Nanobody variants against a bacterial DUF600 family protein

The starting design was a nanobody (VHH) that sat across a strand and a neighbouring helix of its target, a bacterial DUF600 family protein. All structures and outcomes described here were computed, and none was measured in an experiment.

Target sequence: MDMLELQEQFIGELLDAITEPWERIEVHYENFAWSDGSSEIYVANRFLGDEKIDVDLSVEALDALAALQEHPPQGQSEAWTWLTFTLYATGKYHFDYQYGVPPLVAREIAANR

Starting nanobody: QGQLVESGGGLVQPGGSLRLSCADAGSFAINYAMGWYRQAPGKERELVARISADGSIYYADFVKGRFTISRDNAKSTLYLQMNSLKPEDTAMYYCAKRIFISRSFALTYWGQGTRVTVSA

Here is the predicted structure of the unmutated complex.
Amino acid sequence: MDMLELQEQFIGELLDAITEPWERIEVHYENFAWSDGSSEIYVANRFLGDEKIDVDLSVEALDALAALQEHPPQGQSEAWTWLTFTLYATGKYHFDYQYGVPPLVAREIAANR
Amino acid sequence: QGQLVESGGGLVQPGGSLRLSCADAGSFAINYAMGWYRQAPGKERELVARISADGSIYYADFVKGRFTISRDNAKSTLYLQMNSLKPEDTAMYYCAKRIFISRSFALTYWGQGTRVTVSA
């Protein structure tokens, strides 16, 4: 699957899991590789008016995000290590890819030393 | 920790069968998901089948009933029975273990892979 197909797969899995009303969904997802494995951490929320409510991502949604890491955006030589995703009730969405040591994974590792 | 060793790959004719094994030398006290992934040359790695921690099973659409994933907890071993193999199933097959530290934090460990070749 290419990047667009994986993005659409993630959005589909995300929407299948959310039956409550929302105006905006935000996902922060990190996937940081080690020599023999990787770490994943996320924060996902739905917004309605002034309400910010946690969203649990399905395993299928997480699988789609992890697969995106193997399809870096055009012109990038290294894999991203975290992303932010925003989806509006209008259907507009945006992915922002980030690099380096991801902030949430780093915090969790330090806390579990 | 998560040391996974795959075996059971090989060369097989179309329509044939193979049984892949994945021995988990790590830990059995942790609630975790396990799965099989594959990667053909020049292609993305893709999920083949998964057993979640609660025992629920997922198969990718391309499996179409040809493969069966199973887990023997007493032997700490994950299996993939592959029947009706096709040339497009040719790939390196990897075992993975995903350990959930919390609902939003997981660690994934990969094996080194076992090669499956399906050719006439």
């Amino acid at each position: 699957m290419d990047m667009l197909e994986l993005q659409e797969q993630f959005i589909g899995e995300l929407l299948d899991a959310i039956t409550e009303p929302w105006e905006r969904i935000e996902v922060h997802y990190e996937n940081f590789a080690w020599s023999d494995g990787s770490s994943e951490i996320y924060v996902a929320n739905r917004f309605l008016g002034d309400e910010k409510i946690d969203v649990d991502l399905s395993v299928e949604a997480l699988d789609a995000l992890a697969a995106l890491q193997e399809h870096p955006p055009q012109g990038q030589s290294e894999a991203w290590t975290w992303l932010t995703f925003t989806l509006y009730a209008t259907g507009k969405y945006h992915f922002d890819y980030q690099y380096g040591v991801p902030p949430l994974v780093a915090r969790e590792i330090a806390a579990n030393r | 920790q998560g040391q996974l060793v795959e075996s059971g790959g090989g060369l097989v004719q179309p329509g044939g069968s193979l049984r892949l094994s994945c021995a988990d030398a790590g830990s059995f006290a942790i609630n975790y998901a396990m799965g099989w992934y594959r990667q053909a040359p020049g292609k993305e790695r893709e999920l083949v089948a998964r057993i979640s921690a609660d025992g629920s099973i997922y198969y990718a659409d391309f499996v179409k009933g040809r493969f069966t994933i199973s887990r023997d907890n007493a032997k700490s071993t994950l299996y993939l029975q592959m029947n009706s193999l096709k040339p497009e199933d040719t790939a390196m097959y990897y075992c993975a273990k995903r350990i959930f530290i919390s609902r939003s934090f997981a660690l994934t460990y990969w094996g080194q892979g076992t090669r499956v070749t399906v050719s006439a």

Numbering runs sequentially along each chain, with no antibody scheme. Target residues are always called such, and all others belong to the nanobody.

CDR3 lay along the strand, with S104, A106 and T108 forming backbone hydrogen bonds to target Y42, E40 and S38, respectively. Between them, F105 rested on target I41 and L107 on target S39. R98 spanned strand and helix through salt bridges to target E40 and D63. On the helix, R50 of CDR2 paired with target E60 and D63, and both R50 and F100 leaned on target V59. From the framework, Q1 and E44 hydrogen-bonded to target D36 and H71, respectively, and R45 paired with target E70. Each mutant was made from, and compared with, the best design so far, called the incumbent.

1. S104V swapped a CDR3 serine that lay against target Y42 and hydrogen-bonded to its backbone. Predicted binding was about the same, and the starting design remained the incumbent. Valine kept these contacts, and R103 gained a salt bridge to target D54. A bond between backbones needs no particular side chain, which probably explains the tolerance.

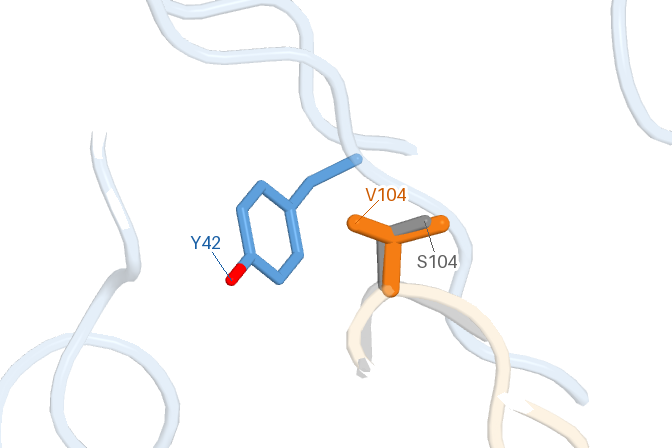
S104V beside target Y42, with the old side chain in gray, the new one in orange and the target in blue. Here and below, any dashes link polar atoms that lie close in one sampled model; a bond that most other predictions lack is treated as absent in the text.

2. S104I put a larger branched side chain in the same place against target Y42. This too left predicted binding essentially unchanged, and serine stayed. Isoleucine preserved the backbone bond and also reached target I41, but the extra nonpolar contact brought no evident benefit.

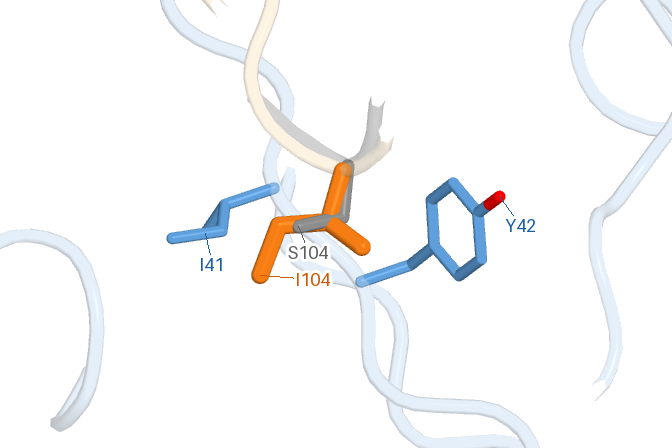
S104I with target I41 and Y42.

3. R98Y replaced the CDR3 arginine that bridged target E40 and D63. The swap was predicted to impair binding and was dropped. The mutant could not be placed reliably on the target, so its contacts were unknown. A neutral ring presumably could not stand in for a positive charge between acidic side chains.

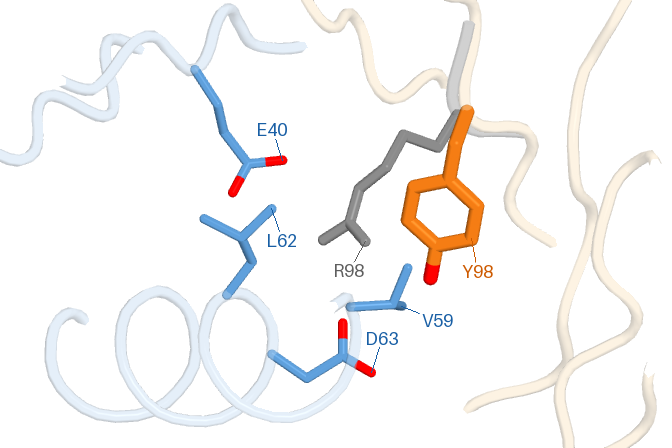
R98Y laid onto the incumbent's pose, with target E40, V59, L62 and D63.

4. S102T and L107K were made together in CDR3, where S102 had no lasting target contact and L107 rested on target S39. The pair was predicted to improve binding, and this mutant became the incumbent. T102 still had no steady partner, while K107 only grazed target S38 and S39. A lysine might suit this acidic target, but the contacts did not explain the gain, and neither swap could be credited alone.

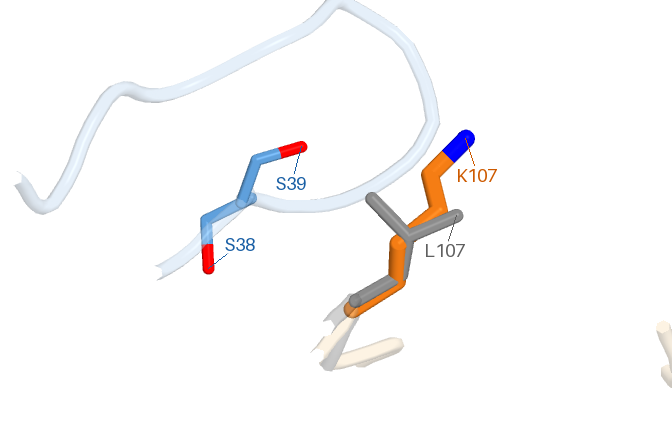
L107K with target S38 and S39.

5. F100L shrank a CDR3 phenylalanine that, in the new incumbent, lightly touched target V59 and L62. The prediction was for impaired binding, so F100 stayed. Leucine made no steady contact, R50 lost its packing against target V59, and E44 moved off target H71 and close to the like charge of target E70. New bonds from R103 to target D54 and from W110 to target D36 did not compensate. Leucine may have been too short to reach the helix.

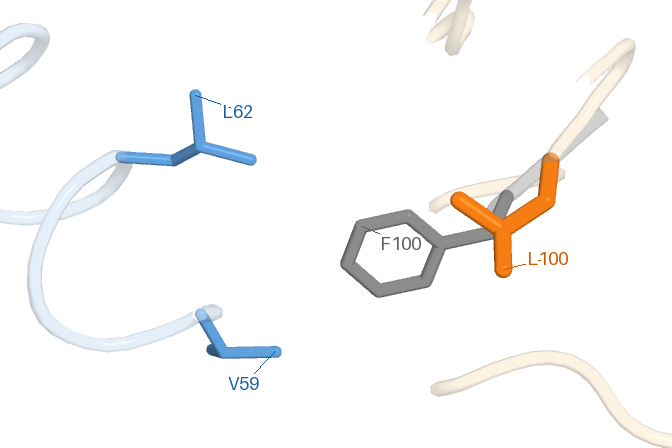
F100L with target V59 and L62.

6. A53N placed an amide at a CDR2 position where alanine had no stable contact with the target. It was predicted to improve binding and was carried forward. The asparagine just brushed target V59. Its greater length may have helped cover the edge of that valine, though so faint a contact was a thin explanation.

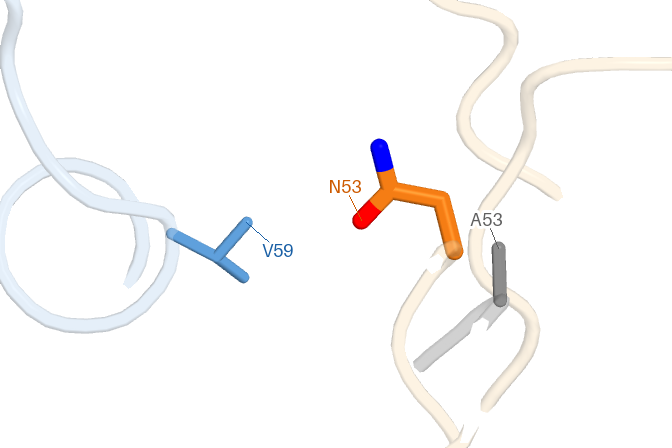
A53N with target V59.

7. R98K kept the positive charge at the position that paired with target E40 and D63. It was predicted to impair binding severely, and arginine was retained. Lysine still formed the same salt bridges, so the contacts alone did not account for the loss. Arginine's longer reach and flat guanidinium group, which donates hydrogen bonds in several directions, probably fitted the gap better.

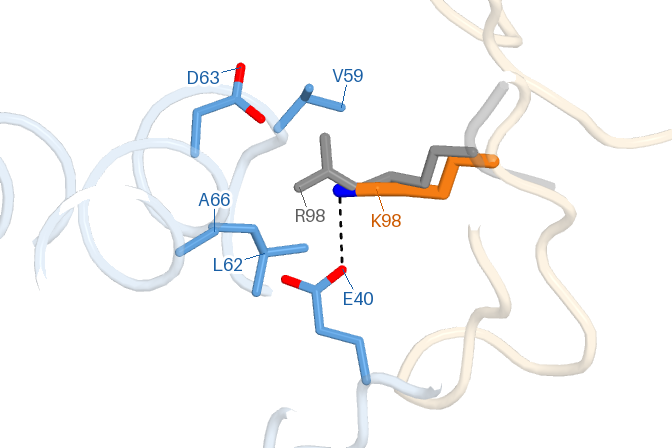
R98K with target E40, V59, L62, D63 and A66.

8. R98S exchanged the same link between target E40 and D63 for a short, neutral side chain. Predicted binding was greatly impaired, and the incumbent stood. No dependable arrangement of the complex emerged. Serine most likely lacked both the length and the charge to join strand and helix.

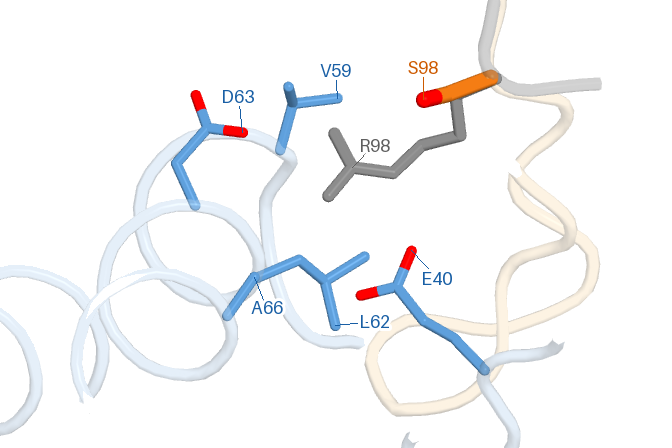
R98S laid onto the incumbent's pose, with target E40, V59, L62, D63 and A66.

9. R50V replaced the CDR2 arginine, which in this incumbent lay against target V59 and paired with target D63. The swap was predicted to impair binding and was set aside. Valine only skimmed target V59 and D63. Elsewhere, Y37 gained a hydrogen bond to target D63, Y58 met target E60 and R98 met target L62, but these apparently did not make up for the lost salt bridge and packing.

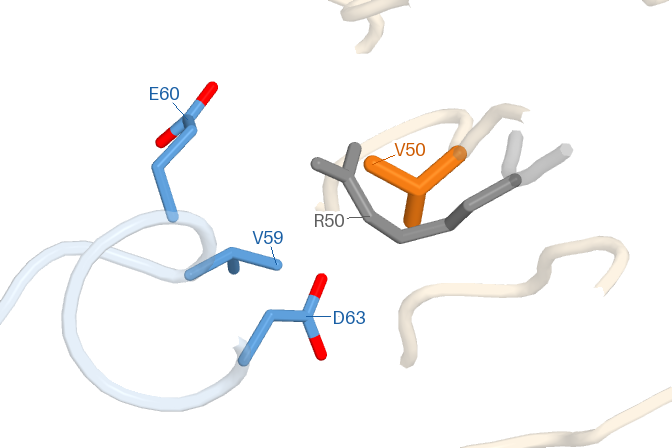
R50V with target V59, E60 and D63.

10. A33T enlarged a CDR1 alanine that had no steady target contact. It was predicted to improve binding greatly, and joined S102T, L107K and A53N in the incumbent. Threonine packed against target V59, and F100 now settled onto target L62. The branched side chain plausibly filled a gap beside the helix, completing a snug cluster with R50 and F100 around target V59.

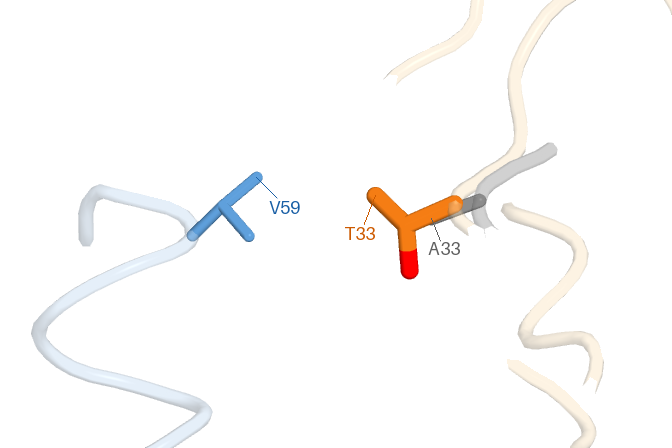
A33T with target V59.

11. R98Y was made again, now alongside T33 and N53, with the arginine still bridging target E40 and D63. Here it was predicted to impair binding heavily, and it was discarded. Once more the mutant had no trustworthy placement. Closer packing on the helix did not seem to relieve the need for this arginine.

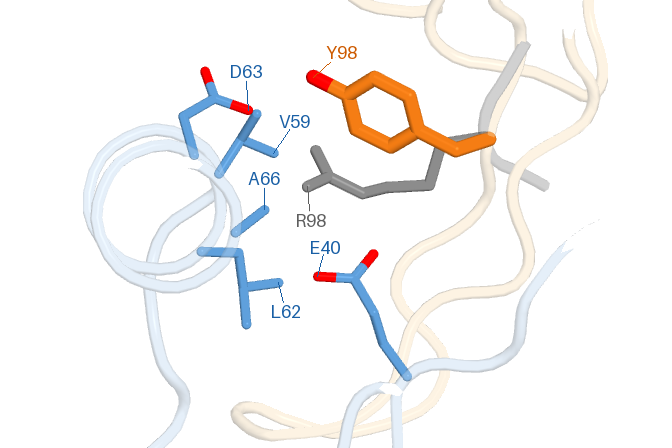
R98Y laid onto the incumbent's pose, with target E40, V59, L62, D63 and A66.

12. Y58E and R98K were combined. Y58, in CDR2, had grazed target Q9, while R98 had paired with target E40 and D63. A large impairment of binding was predicted, and neither swap was kept. E58 had no steady contact, and K98 held only target E40. T33 came off target V59, and E44 and R45 lost target E70, although E44 gained a hydrogen bond to target H71. Given mutant 7, R98K could have been enough, leaving the share of Y58E unknown.

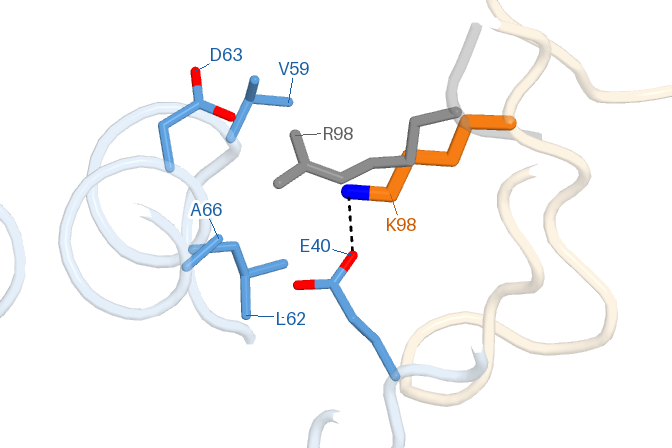
R98K with target E40, V59, L62, D63 and A66.

13. A106S and K107I altered neighbours in CDR3, where A106 bonded to the backbone of target E40 and K107 brushed target S38 and S39. Together they were predicted to impair binding, so the incumbent was unchanged. Serine kept the backbone bond and added a hydrogen bond to target E40. Isoleucine touched the target serines just as lightly, and Y109 lost its packing against target D36. This mutant alone could not show which swap was responsible.

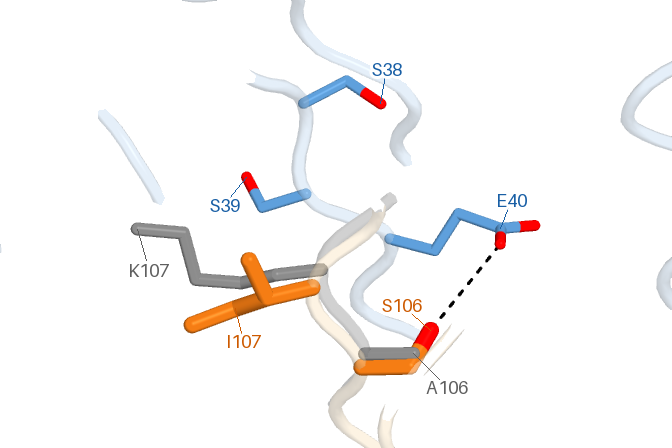
A106S and K107I with target S38, S39 and E40.

14. K107I was then made alone, replacing the lysine that skimmed target S38 and S39. It was also predicted to impair binding, and lysine stayed. Isoleucine packed against target W34, while Y109 again left target D36. This swap could therefore account for the previous result. Lysine may be favored for its charge near an acidic surface, or because it leaves the neighbouring packing undisturbed.

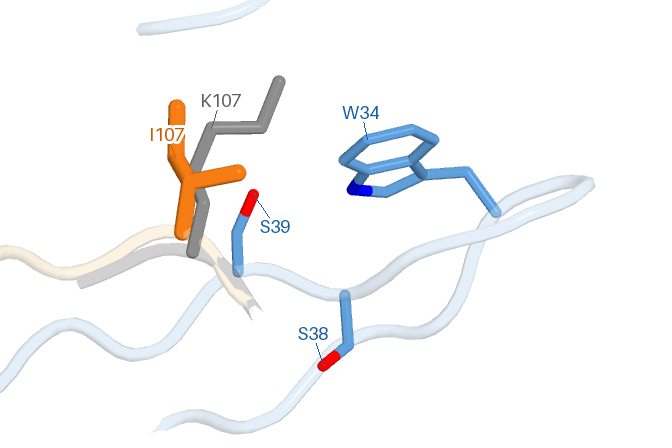
K107I with target W34, S38 and S39.

15. R50Y put an aromatic ring where arginine covered target V59 and paired with target E60 and D63. Binding was predicted to be strongly impaired, and the swap was rejected. Tyrosine made only glancing contact with those acids. T33 lost target V59, R45 lost target E70 and Y109 lost target D36, suggesting that a bulky neutral residue here unsettled much of the interface.

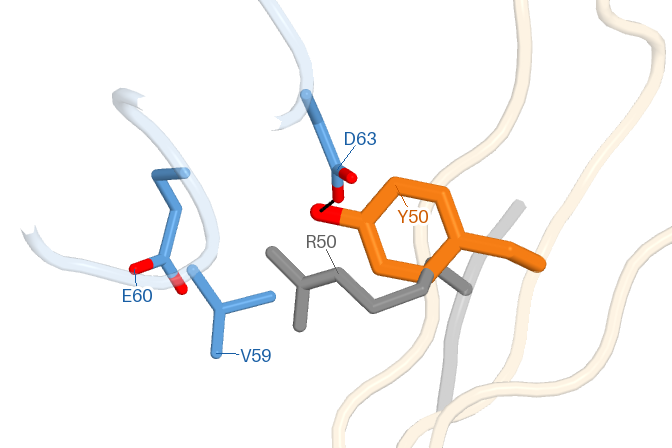
R50Y with target V59, E60 and D63.

16. A106N introduced an amide where alanine shared a backbone hydrogen bond with target E40. It made no appreciable difference to predicted binding, and alanine was retained. Asparagine kept that bond, packed against target E40 and added a hydrogen bond to it. As at position 104, the backbone seemed to matter most, and the new polar contact may only have repaid the cost of displacing water.

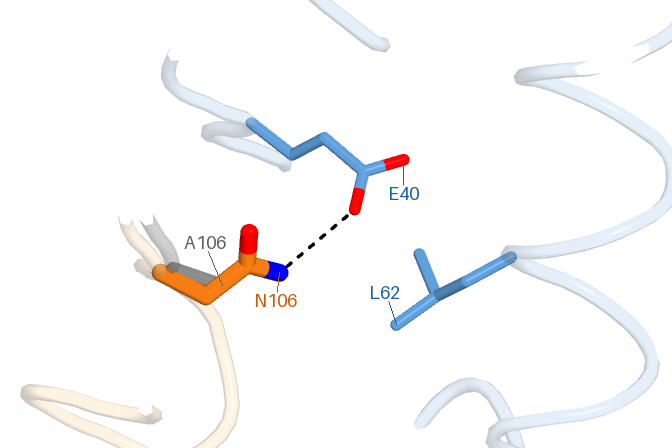
A106N with target E40 and L62.

17. R50K offered a different positive side chain in place of the arginine contacting target V59, E60 and D63. The swap was predicted to impair binding sharply and was not carried forward. Lysine kept only the salt bridge to target D63. Packing was also lost between T33 and target V59, F100 and target L62, and E44 and target H71. Charge alone appeared insufficient, perhaps because arginine's broad tip also supported the surrounding cluster.

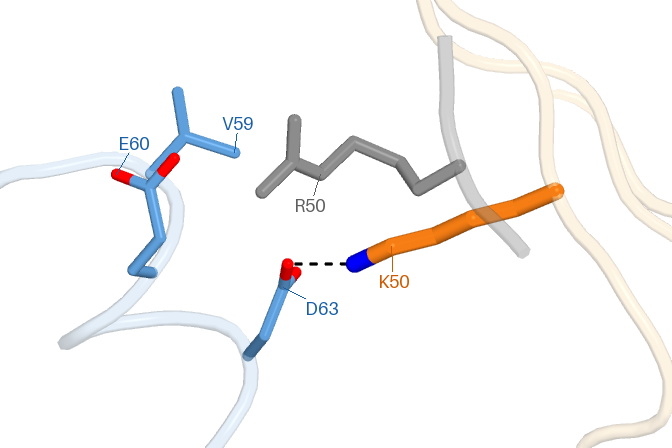
R50K with target V59, E60 and D63.

18. F100L was repeated in an incumbent whose phenylalanine now packed against target V59 and L62. This time it was predicted to impair binding severely, and F100 remained. Leucine found no lasting contact, and T33 lost target V59. The larger penalty than in mutant 5 fitted the idea that T33 and the ring supported each other on the helix.

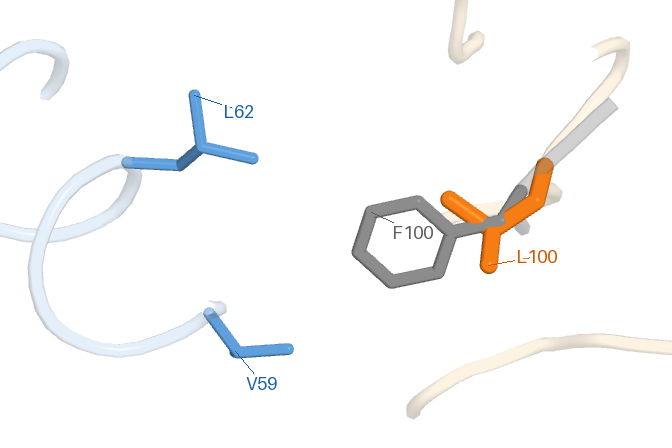
F100L with target V59 and L62.

19. Y58K and K107I changed residues with light contacts, Y58 to target Q9 and K107 to target S38 and S39. The combination was predicted to impair binding greatly, and the incumbent held. K58 grazed target Q9 and E60, I107 packed against target W34, and Y109 shifted from target D36 to target W34. E44 gained a hydrogen bond to target H71, but T33 lost target V59. Since K107I alone had cost less, Y58K probably added to the penalty, possibly by disturbing the packing on the helix.

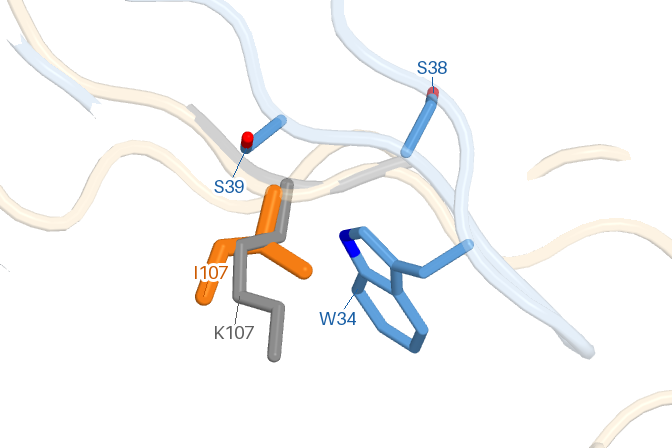
K107I with target W34, S38 and S39.

The best design overall was mutant 10, which carried A33T, A53N, S102T and L107K. It was predicted to bind far better than the starting design, and its interface was modelled with confidence.

Final nanobody: QGQLVESGGGLVQPGGSLRLSCADAGSFAINYTMGWYRQAPGKERELVARISNDGSIYYADFVKGRFTISRDNAKSTLYLQMNSLKPEDTAMYYCAKRIFITRSFAKTYWGQGTRVTVSA

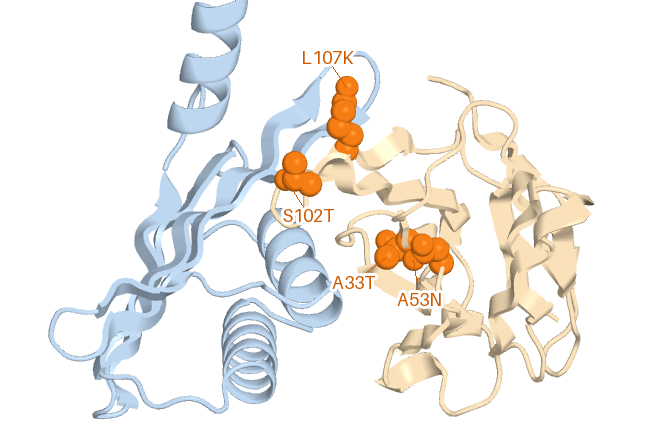
The final complex, with the target in pale blue, the nanobody in pale orange and the side chains that differ from the start as orange spheres.

The predictions favored a binder that met the target's acidic residues with arginines: R98 between target E40 and D63, and R50 across target V59, E60 and D63. Beside these, they favored close packing on the helix, with a small branched threonine at position 33 against target V59 and an aromatic ring at position 100 against target V59 and L62. Asparagine was preferred to alanine at position 53, for less clear reasons. Framework residues also met the helix in the final design, with L47 on target D63 and E44 and R45 at target E70, though none was varied.

Along the strand, the favored design paired the backbone of positions 104, 106 and 108 with target Y42, E40 and S38. Positions 104 and 106 accepted the larger side chains tried singly without predicted gain, while position 107 did better with lysine than with isoleucine. The predictions argued against replacing either interface arginine at 50 or 98, even with lysine, and against shrinking F100 to leucine. More tentatively, they discouraged a charged residue in place of Y58, which was only changed alongside other swaps. Extra contacts elsewhere did not rescue any mutant that weakened those arginines' bridges or the packing around target V59.